A binder for this site on a nucleotidyltransferase domain-containing protein from Chloroflexota had to meet two kinds of chemistry. Helices displayed aromatic and aliphatic side chains, while neighbouring strands and loops carried aspartates, which are costly to remove from water without polar partners.

Target sequence: MMAQAVVSSTPQKDLQQAVQILKDAGCSAVYLFGSQAKGNAHDQSDIDLAIQGCPEGRFFHLVGQLYMELDTRIDLVDLDNQGDPFVRRLIASGELVPIV

Starting nanobody (VHH): QVKLEESGGGLVQAGGSLRLSCAASGRTSSIIGMGWFRQTPGKERELVAAINWRSGSTHYADSVKGRFTISRDNAKSTVYLQMNSLKPEDTAVYYCAAITRRGSSEYWGPGTQVTVSS

The two are predicted to dock like this:
């Protein structure tokens, strides 16, 4: 819903850049969740992203890079950490939206 | 302007457990994430575990999944690493690291030695 619902939004531009950063780093999948995925985001909304296939050792650096390069607050969740109750609830909720 | 200090390292037998702590001081309100790295002589530091400060979501290296747990106490600006089922391969200096809101540099503690005997 993001590209069509957001006419002039800083979070949409930062979302596109965040996805590019994550794909360039080698993540195999990127998902959106939270307010951006539900289509009720505003200019001050966080961007909630979940990833699969983060290359070994890169997660901490990617979090730092996202915060350094973007204006919007980013929450990055590692879906491969399925021992985390938050991750299990997120997967079970059905709110993850694949993005390209 | 964040200072980090690790504690809880030591000598433990294989199969044992240790709990590391890392206390942050200074401009701790700017912290967005913390993590643990480890290093053996002659090798680069490797990420062990990380935690997002706001959401509490976690990330682990494949070699420690299921055995190590990172957690936080935001009121004390402290992160913990619970290390269970320790193996000799876990022997290393463990470093705490923090990323701040500006993201311009990572902050590092001086490290704590963990030694796992067979």
């Amino acid at each position: 819903m993001m590209a069509q619902a957001v006419v002039s939004s800083t979070p949409q531009k930062d979302l596109q850049q965040a996805v590019q950063i994550l794909k360039d780093a080698g993540c195999s999948a990127v998902y959106l969740f939270g307010s951006q995925a539900k289509g009720n985001a505003h200019d001050q909304s966080d961007i909630d992203l979940a990833i699969q296939g983060c290359p070994e050792g890169r997660f901490f650096h990617l979090v730092g890079q996202l915060y350094m390069e973007l204006d919007t607050r980013i929450d990055l969740v590692d879906l491969d950490n399925q021992g985390d109750p938050f991750v299990r609830r997120l997967i079970a909720s059905g709110e993850l939206v694949p993005i390209v | 302007q964040v200072k980090l200090e690790e504690s809880g390292g030591g000598l433990v037998q294989a199969g044992g457990s240790l709990r590391l702590s890392c206390a942050a001081s200074g401009r701790t309100s700017s912290i967005i994430g913390m993590g643990w790295f480890r290093q053996t002589p002659g090798k680069e530091r490797e990420l062990v575990a990380a935690i997002n400060w706001r959401s509490g979501s976690t990330h682990y290296a494949d070699s420690v999944k299921g055995r190590f747990t990172i957690s936080r106490d935001n009121a004390k600006s402290t992160v913990y690493l619970q290390m269970n089922s320790l193996k000799p391969e876990d022997t290393a200096v463990y470093y705490c690291a923090a990323i701040t809101r500006r993201g311009s540099s990572e902050y590092w503690g001086p490290g704590t030695q963990v030694t796992v005997s067979s």

All structures and outcomes here were computed, and no affinity was measured. Residues are numbered sequentially along each chain, without an antibody scheme. Each variant was made from, and compared with, the best design so far, called the template.

## Variant 1: positions 35 and 58

With p.Gly35Ser + p.Thr58Phe, predicted binding was reduced. The binder's Gly35 had grazed target Phe60, while Thr58 in CDR2 had hydrogen-bonded to target Asn81 and Asp84. Phenylalanine lacks threonine's hydroxyl, which may have mattered, but the variant could not be placed reliably and neither substitution was isolated. The starting design remained the template.

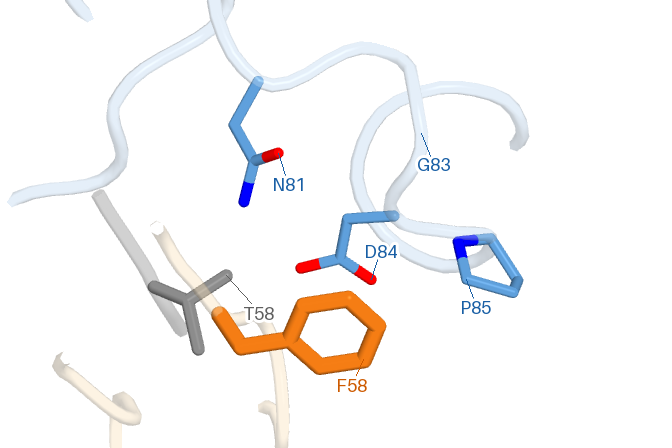
The p.Thr58Phe site, with the old side chain in gray, the new in orange, and target Asn81, Gly83, Asp84 and Pro85 in blue. Here and below, any dashes link polar atoms that lie close in one sampled model; some don't hold up in repeat predictions, and the text doesn't count them.

## Variant 2: position 97

The CDR3 substitution p.Ala97Leu was predicted to be damaging and was discarded. Alanine's methyl group had rested against target Phe60. No dependable binding geometry emerged with leucine, possibly because there was too little room beside the ring.

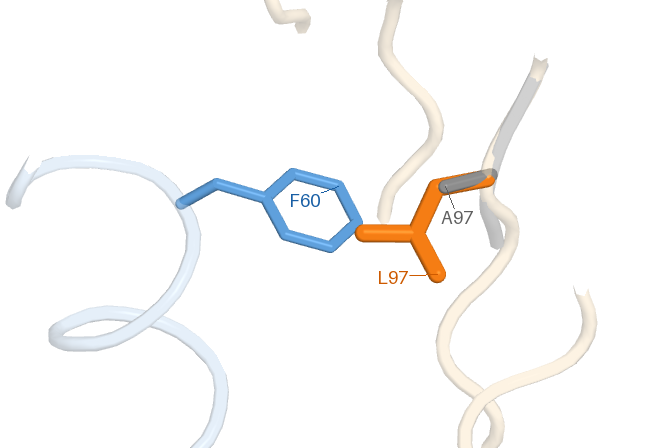
The p.Ala97Leu variant laid onto the template's pose, beside target Phe60.

## Variant 3: positions 57 and 98

The pair p.Ser57Gln + p.Ala98Ser was expected to reduce affinity and was not kept. Ser57 in CDR2 had lain against target Val77, whereas Ala98 in CDR3 had only brushed target Phe60. The longer glutamine might have crowded the target's strand, although the variant's uncertain placement left this unresolved.

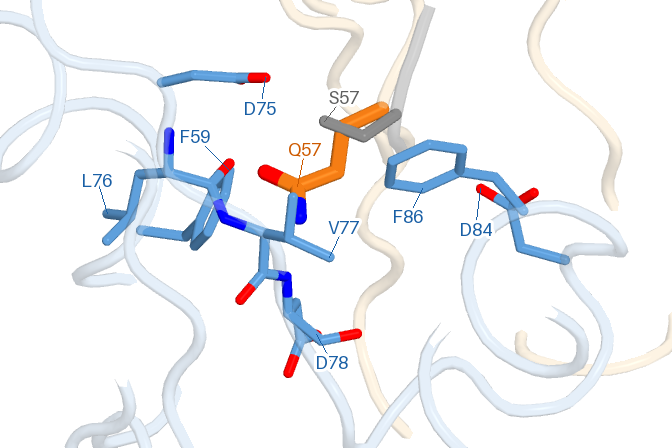
The p.Ser57Gln substitution superimposed on the template's pose, near target Val77, Asp78 and Phe86.

## Variant 4: positions 35 and 101

The modelled interface deteriorated with p.Gly35Glu + p.Arg101Ser, so the template stood. Replacing Arg101 in CDR3 removed a positive charge near target Arg73, in principle a relief. Glutamate at framework position 35, however, may have forced bulk and charge against target Phe60. Without a trustworthy model of the complex, neither effect could be confirmed.

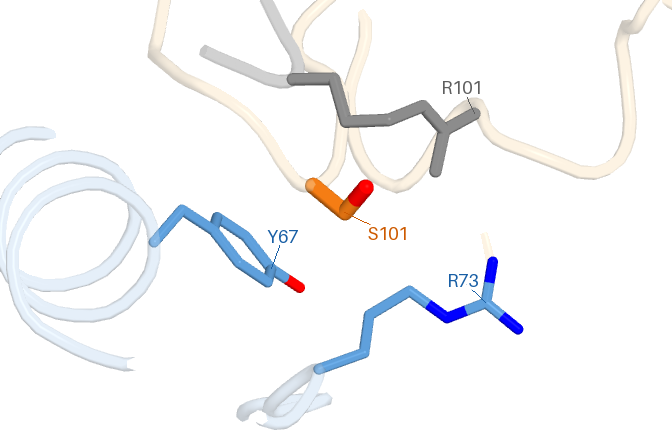
The p.Arg101Ser site with target Tyr67 and Arg73.

## Variant 5: position 99

In CDR3, p.Ile99Leu was predicted to boost binding greatly. Isoleucine had contacted target Phe60 and Gly64; leucine kept both and also reached Val63 on the same helix. The binder's framework Phe37 gained contact with target His61. Because the isomers differ in where they branch, the benefit probably came from shape rather than hydrophobicity. This variant became the template.

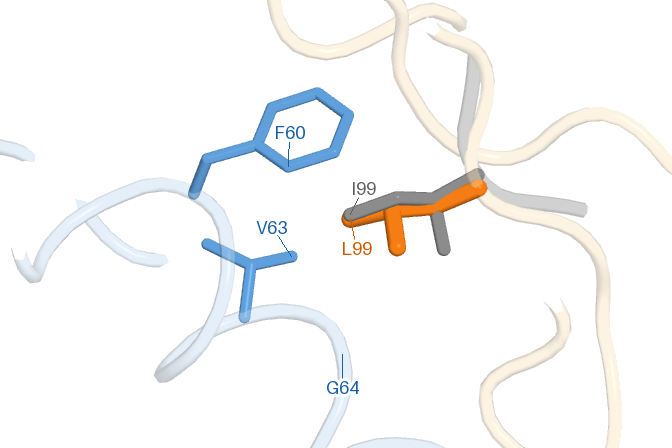
The p.Ile99Leu site with target Phe60, Val63 and Gly64.

## Variant 6: position 33

The modelled interface improved markedly with p.Gly33Leu. Glycine at this CDR1 position had made no persistent contact, whereas leucine settled against target Phe60 and Val63. Elsewhere, the binder's Ser57 now met target Phe86, and its Arg101 met target Tyr67. Leucine apparently filled a vacancy over the nonpolar helix face, shielding more of it from water, and was carried forward.

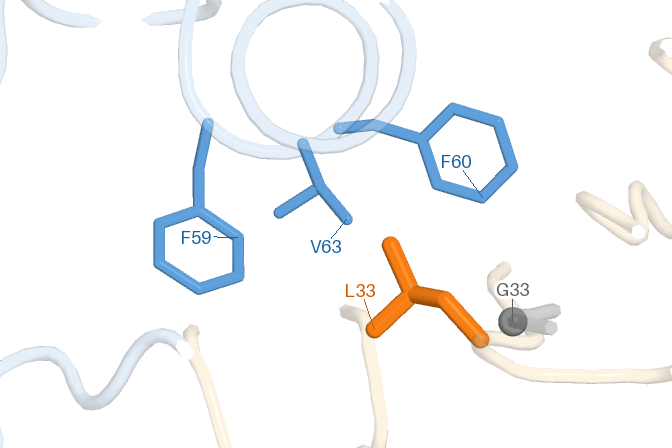
The p.Gly33Leu site with target Phe59, Phe60 and Val63.

## Variant 7: position 99

Introducing p.Leu99Asp sharply reduced predicted binding. Aspartate still touched target Phe60 but gave up Val63 and Gly64, and the binder's Arg101 lost contact with target Tyr67. The shorter, charged side chain probably paid to shed water while covering less of the helix. Leucine was retained.

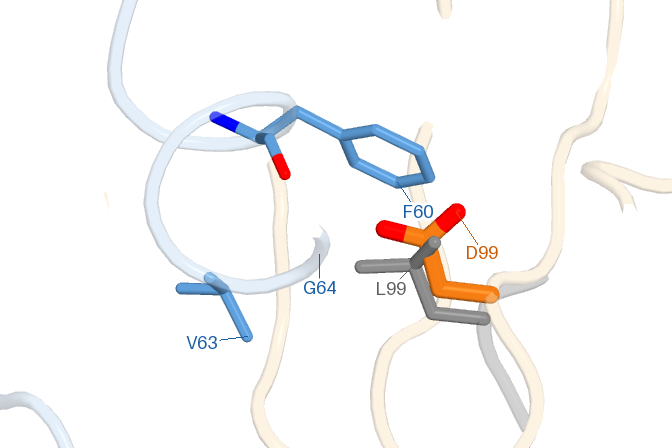
The p.Leu99Asp site with target Phe60, Val63 and Gly64.

## Variant 8: positions 55 and 104

Together, p.Ser55Ile + p.Ser104Gly were expected to enhance affinity. In the template's CDR2, Ser55 had touched target Phe86; isoleucine lay against Asp75 as well. The binder's Arg54 also recovered salt bridges to target Asp48 and Asp75, seen earlier in the starting design. In CDR3, Ser104 had lacked a stable partner, and glycine only skimmed target Gly64, Tyr67 and Met68. Fuller packing or a more pliable loop could have contributed, so neither substitution could be credited alone. Both entered the template.

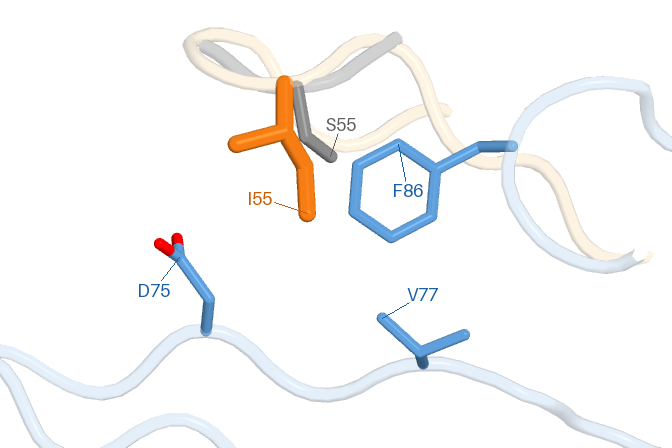
The p.Ser55Ile site with target Asp75, Val77 and Phe86.

## Variant 9: position 106

Predicted binding was essentially unchanged by p.Glu106Gln. At this CDR3 position, glutamine preserved the contact with target Phe60 but lost glutamate's hydrogen bond to target His61. Neither that bond nor the negative charge therefore seemed essential. The template stayed as it was.

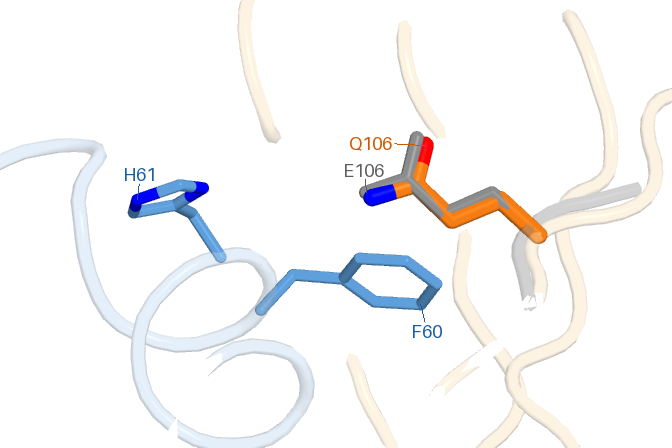
The p.Glu106Gln site with target Phe60 and His61.

## Variant 10: positions 58 and 59

The CDR2 pair p.Thr58Ser + p.His59Met was predicted to diminish binding and was set aside. Serine maintained threonine's hydrogen bonds to target Asn81 and Asp84. Methionine, like histidine, rested on target Phe59 and Asp78, but it could not donate the hydrogen bond to Asp78. Target Phe59 also lost contact with the binder's Leu47 and Ala50 while gaining Leu33. The missing bond and shifted packing were plausible causes, though loss of threonine's methyl group could not be excluded.

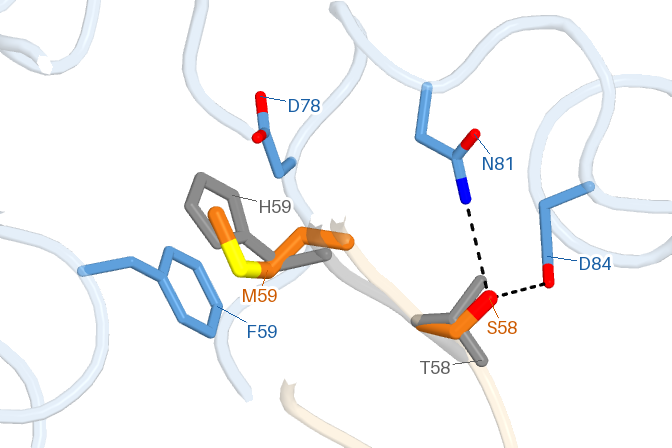
The p.Thr58Ser + p.His59Met sites with target Phe59, Asp78, Asn81 and Asp84.

## Variant 11: position 98

On its own, p.Ala98Ser was predicted to be tolerated, with no clear gain, and was not adopted. Serine, like alanine, made only glancing contact with target Phe60. This pointed to glutamine at binder position 57 as the likelier liability in variant 3, although the template had since changed.

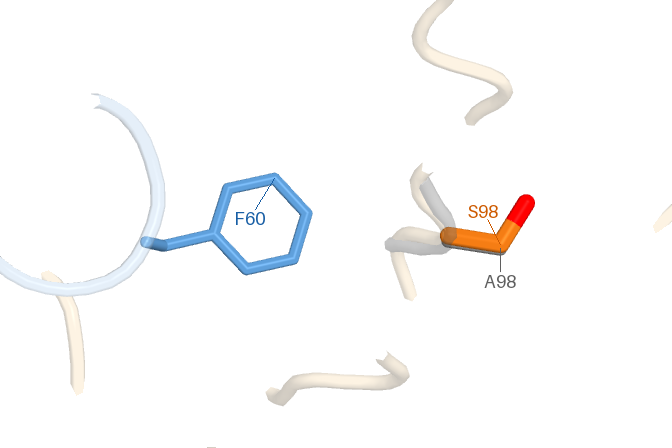
The p.Ala98Ser site beside target Phe60.

## Variant 12: position 54

The substitution p.Arg54Leu left predicted binding about the same. This CDR2 arginine had formed salt bridges with target Asp46, Asp48 and Asp75, but also lay near the positive target Arg73. Leucine abandoned the bridges and leaned on Arg73 instead. Desolvation and repulsion may have cancelled much of arginine's attraction, illustrating how conspicuous salt bridges can yield little net benefit. The template kept arginine.

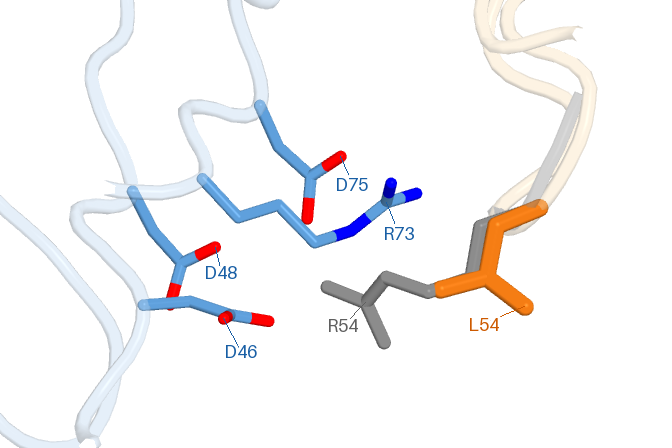
The p.Arg54Leu site with target Asp46, Asp48, Arg73 and Asp75.

## Variant 13: positions 55 and 106

Combining p.Ile55Leu + p.Glu106Ala had little effect on expected affinity. Leucine reproduced isoleucine's contacts with target Asp75 and Phe86. Alanine still reached target Phe60 but lacked the hydrogen bond to His61, again suggesting that this bond was dispensable. Neither substitution was carried forward.

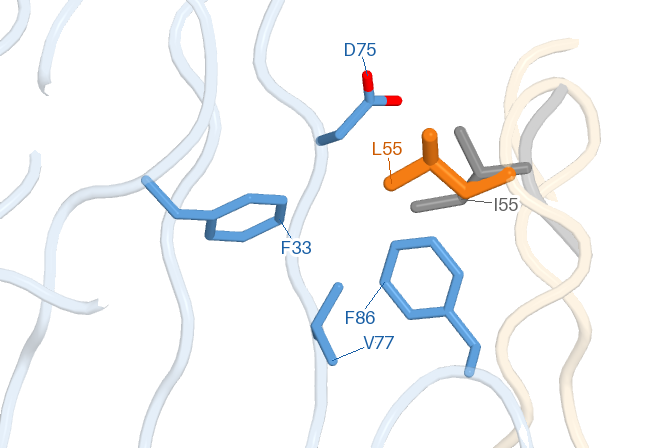
The p.Ile55Leu site with target Phe33, Asp75, Val77 and Phe86.

## Variant 14: position 55

With p.Ile55Val, the modelled interface neither improved nor deteriorated appreciably. The smaller valine let go of target Asp75 while staying against Phe86, so packing on the aspartate appeared to add little. Isoleucine remained in the template.

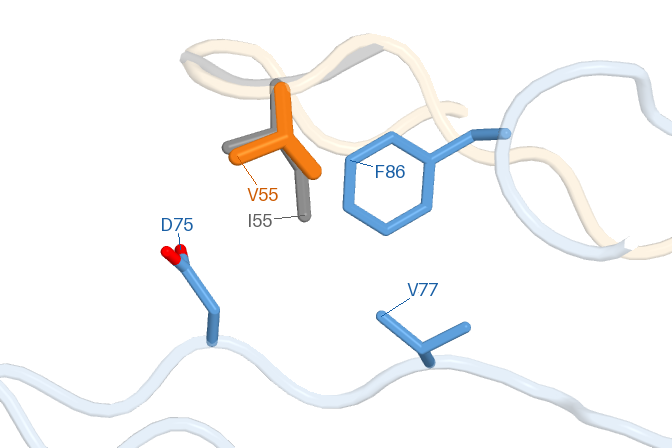
The p.Ile55Val site with target Asp75, Val77 and Phe86.

## Variant 15: position 57

The substitution p.Ser57Ala was predicted to be neutral and was not retained. Alanine preserved serine's contacts with target Val77 and Phe86, and the binder's Phe37 picked up a contact with target His61. Taken with variant 3, this suggested that small size mattered more here than the hydroxyl.

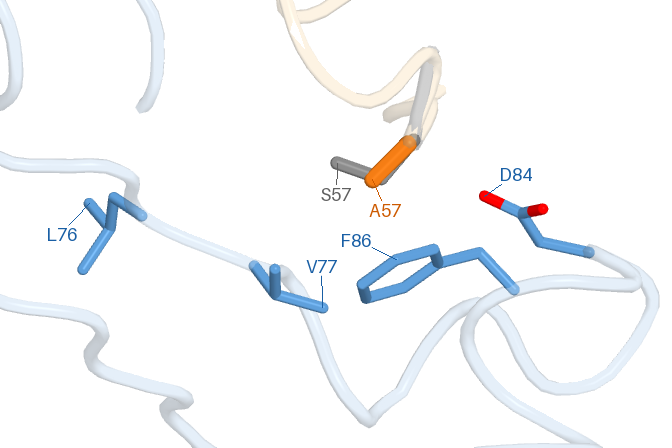
The p.Ser57Ala site with target Leu76, Val77, Asp84 and Phe86.

## Variant 16: position 55

Predicted binding remained much the same with p.Ile55Tyr. Tyrosine kept isoleucine's contacts with target Asp75 and Phe86, extended to target Phe33 and Asp48, and hydrogen-bonded to the latter. The contacts did not explain why this wider reach brought no advantage, and the template was left unaltered.

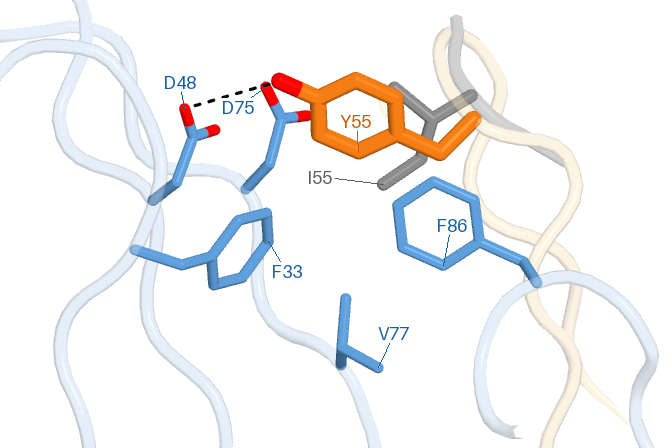
The p.Ile55Tyr site with target Phe33, Asp48, Asp75 and Phe86.

## The resulting design

The best design overall was variant 8, carrying p.Gly33Leu + p.Ser55Ile + p.Ile99Leu + p.Ser104Gly. Its interface was modelled with confidence, and its predicted binding was greatly improved over the start.

Final sequence: QVKLEESGGGLVQAGGSLRLSCAASGRTSSIILMGWFRQTPGKERELVAAINWRIGSTHYADSVKGRFTISRDNAKSTVYLQMNSLKPEDTAVYYCAALTRRGGSEYWGPGTQVTVSS

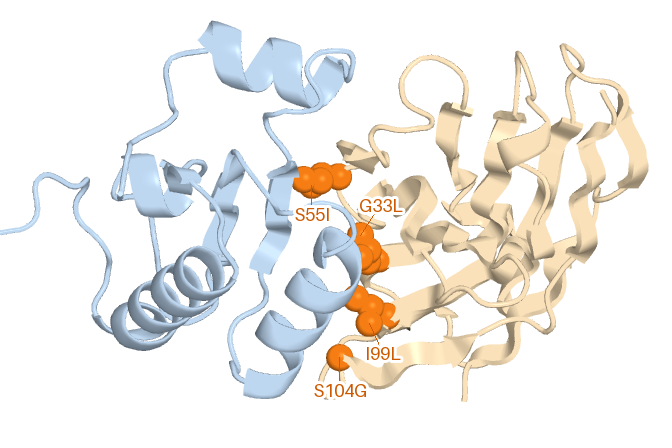
The whole final complex, with the target pale blue, the binder pale orange, and side chains that differ from the start as orange spheres.

The predictions chiefly favoured well-fitted nonpolar cover for the target helix bearing Phe60, Val63 and Gly64. Leucines at binder positions 33 and 99 supplied it, alongside the binder's Phe37, Leu47 and small Ala97. At the polar edge, the favoured design kept hydrogen bonds from its Asn52, Thr58 and His59 to target Asp75, Asn81, Asp84 and Asp78, although their individual worth was not isolated.

Serine or alanine suited binder position 57, position 55 accepted aliphatic residues or tyrosine, and positions 54 and 106 needed no charge. The predictions argued against aspartate at 99 and added bulk at 97. More tentatively, because these substitutions came in pairs, they discouraged enlarging the binder's Gly35, Ser57 or Thr58, or replacing its His59 with a side chain unable to donate a hydrogen bond.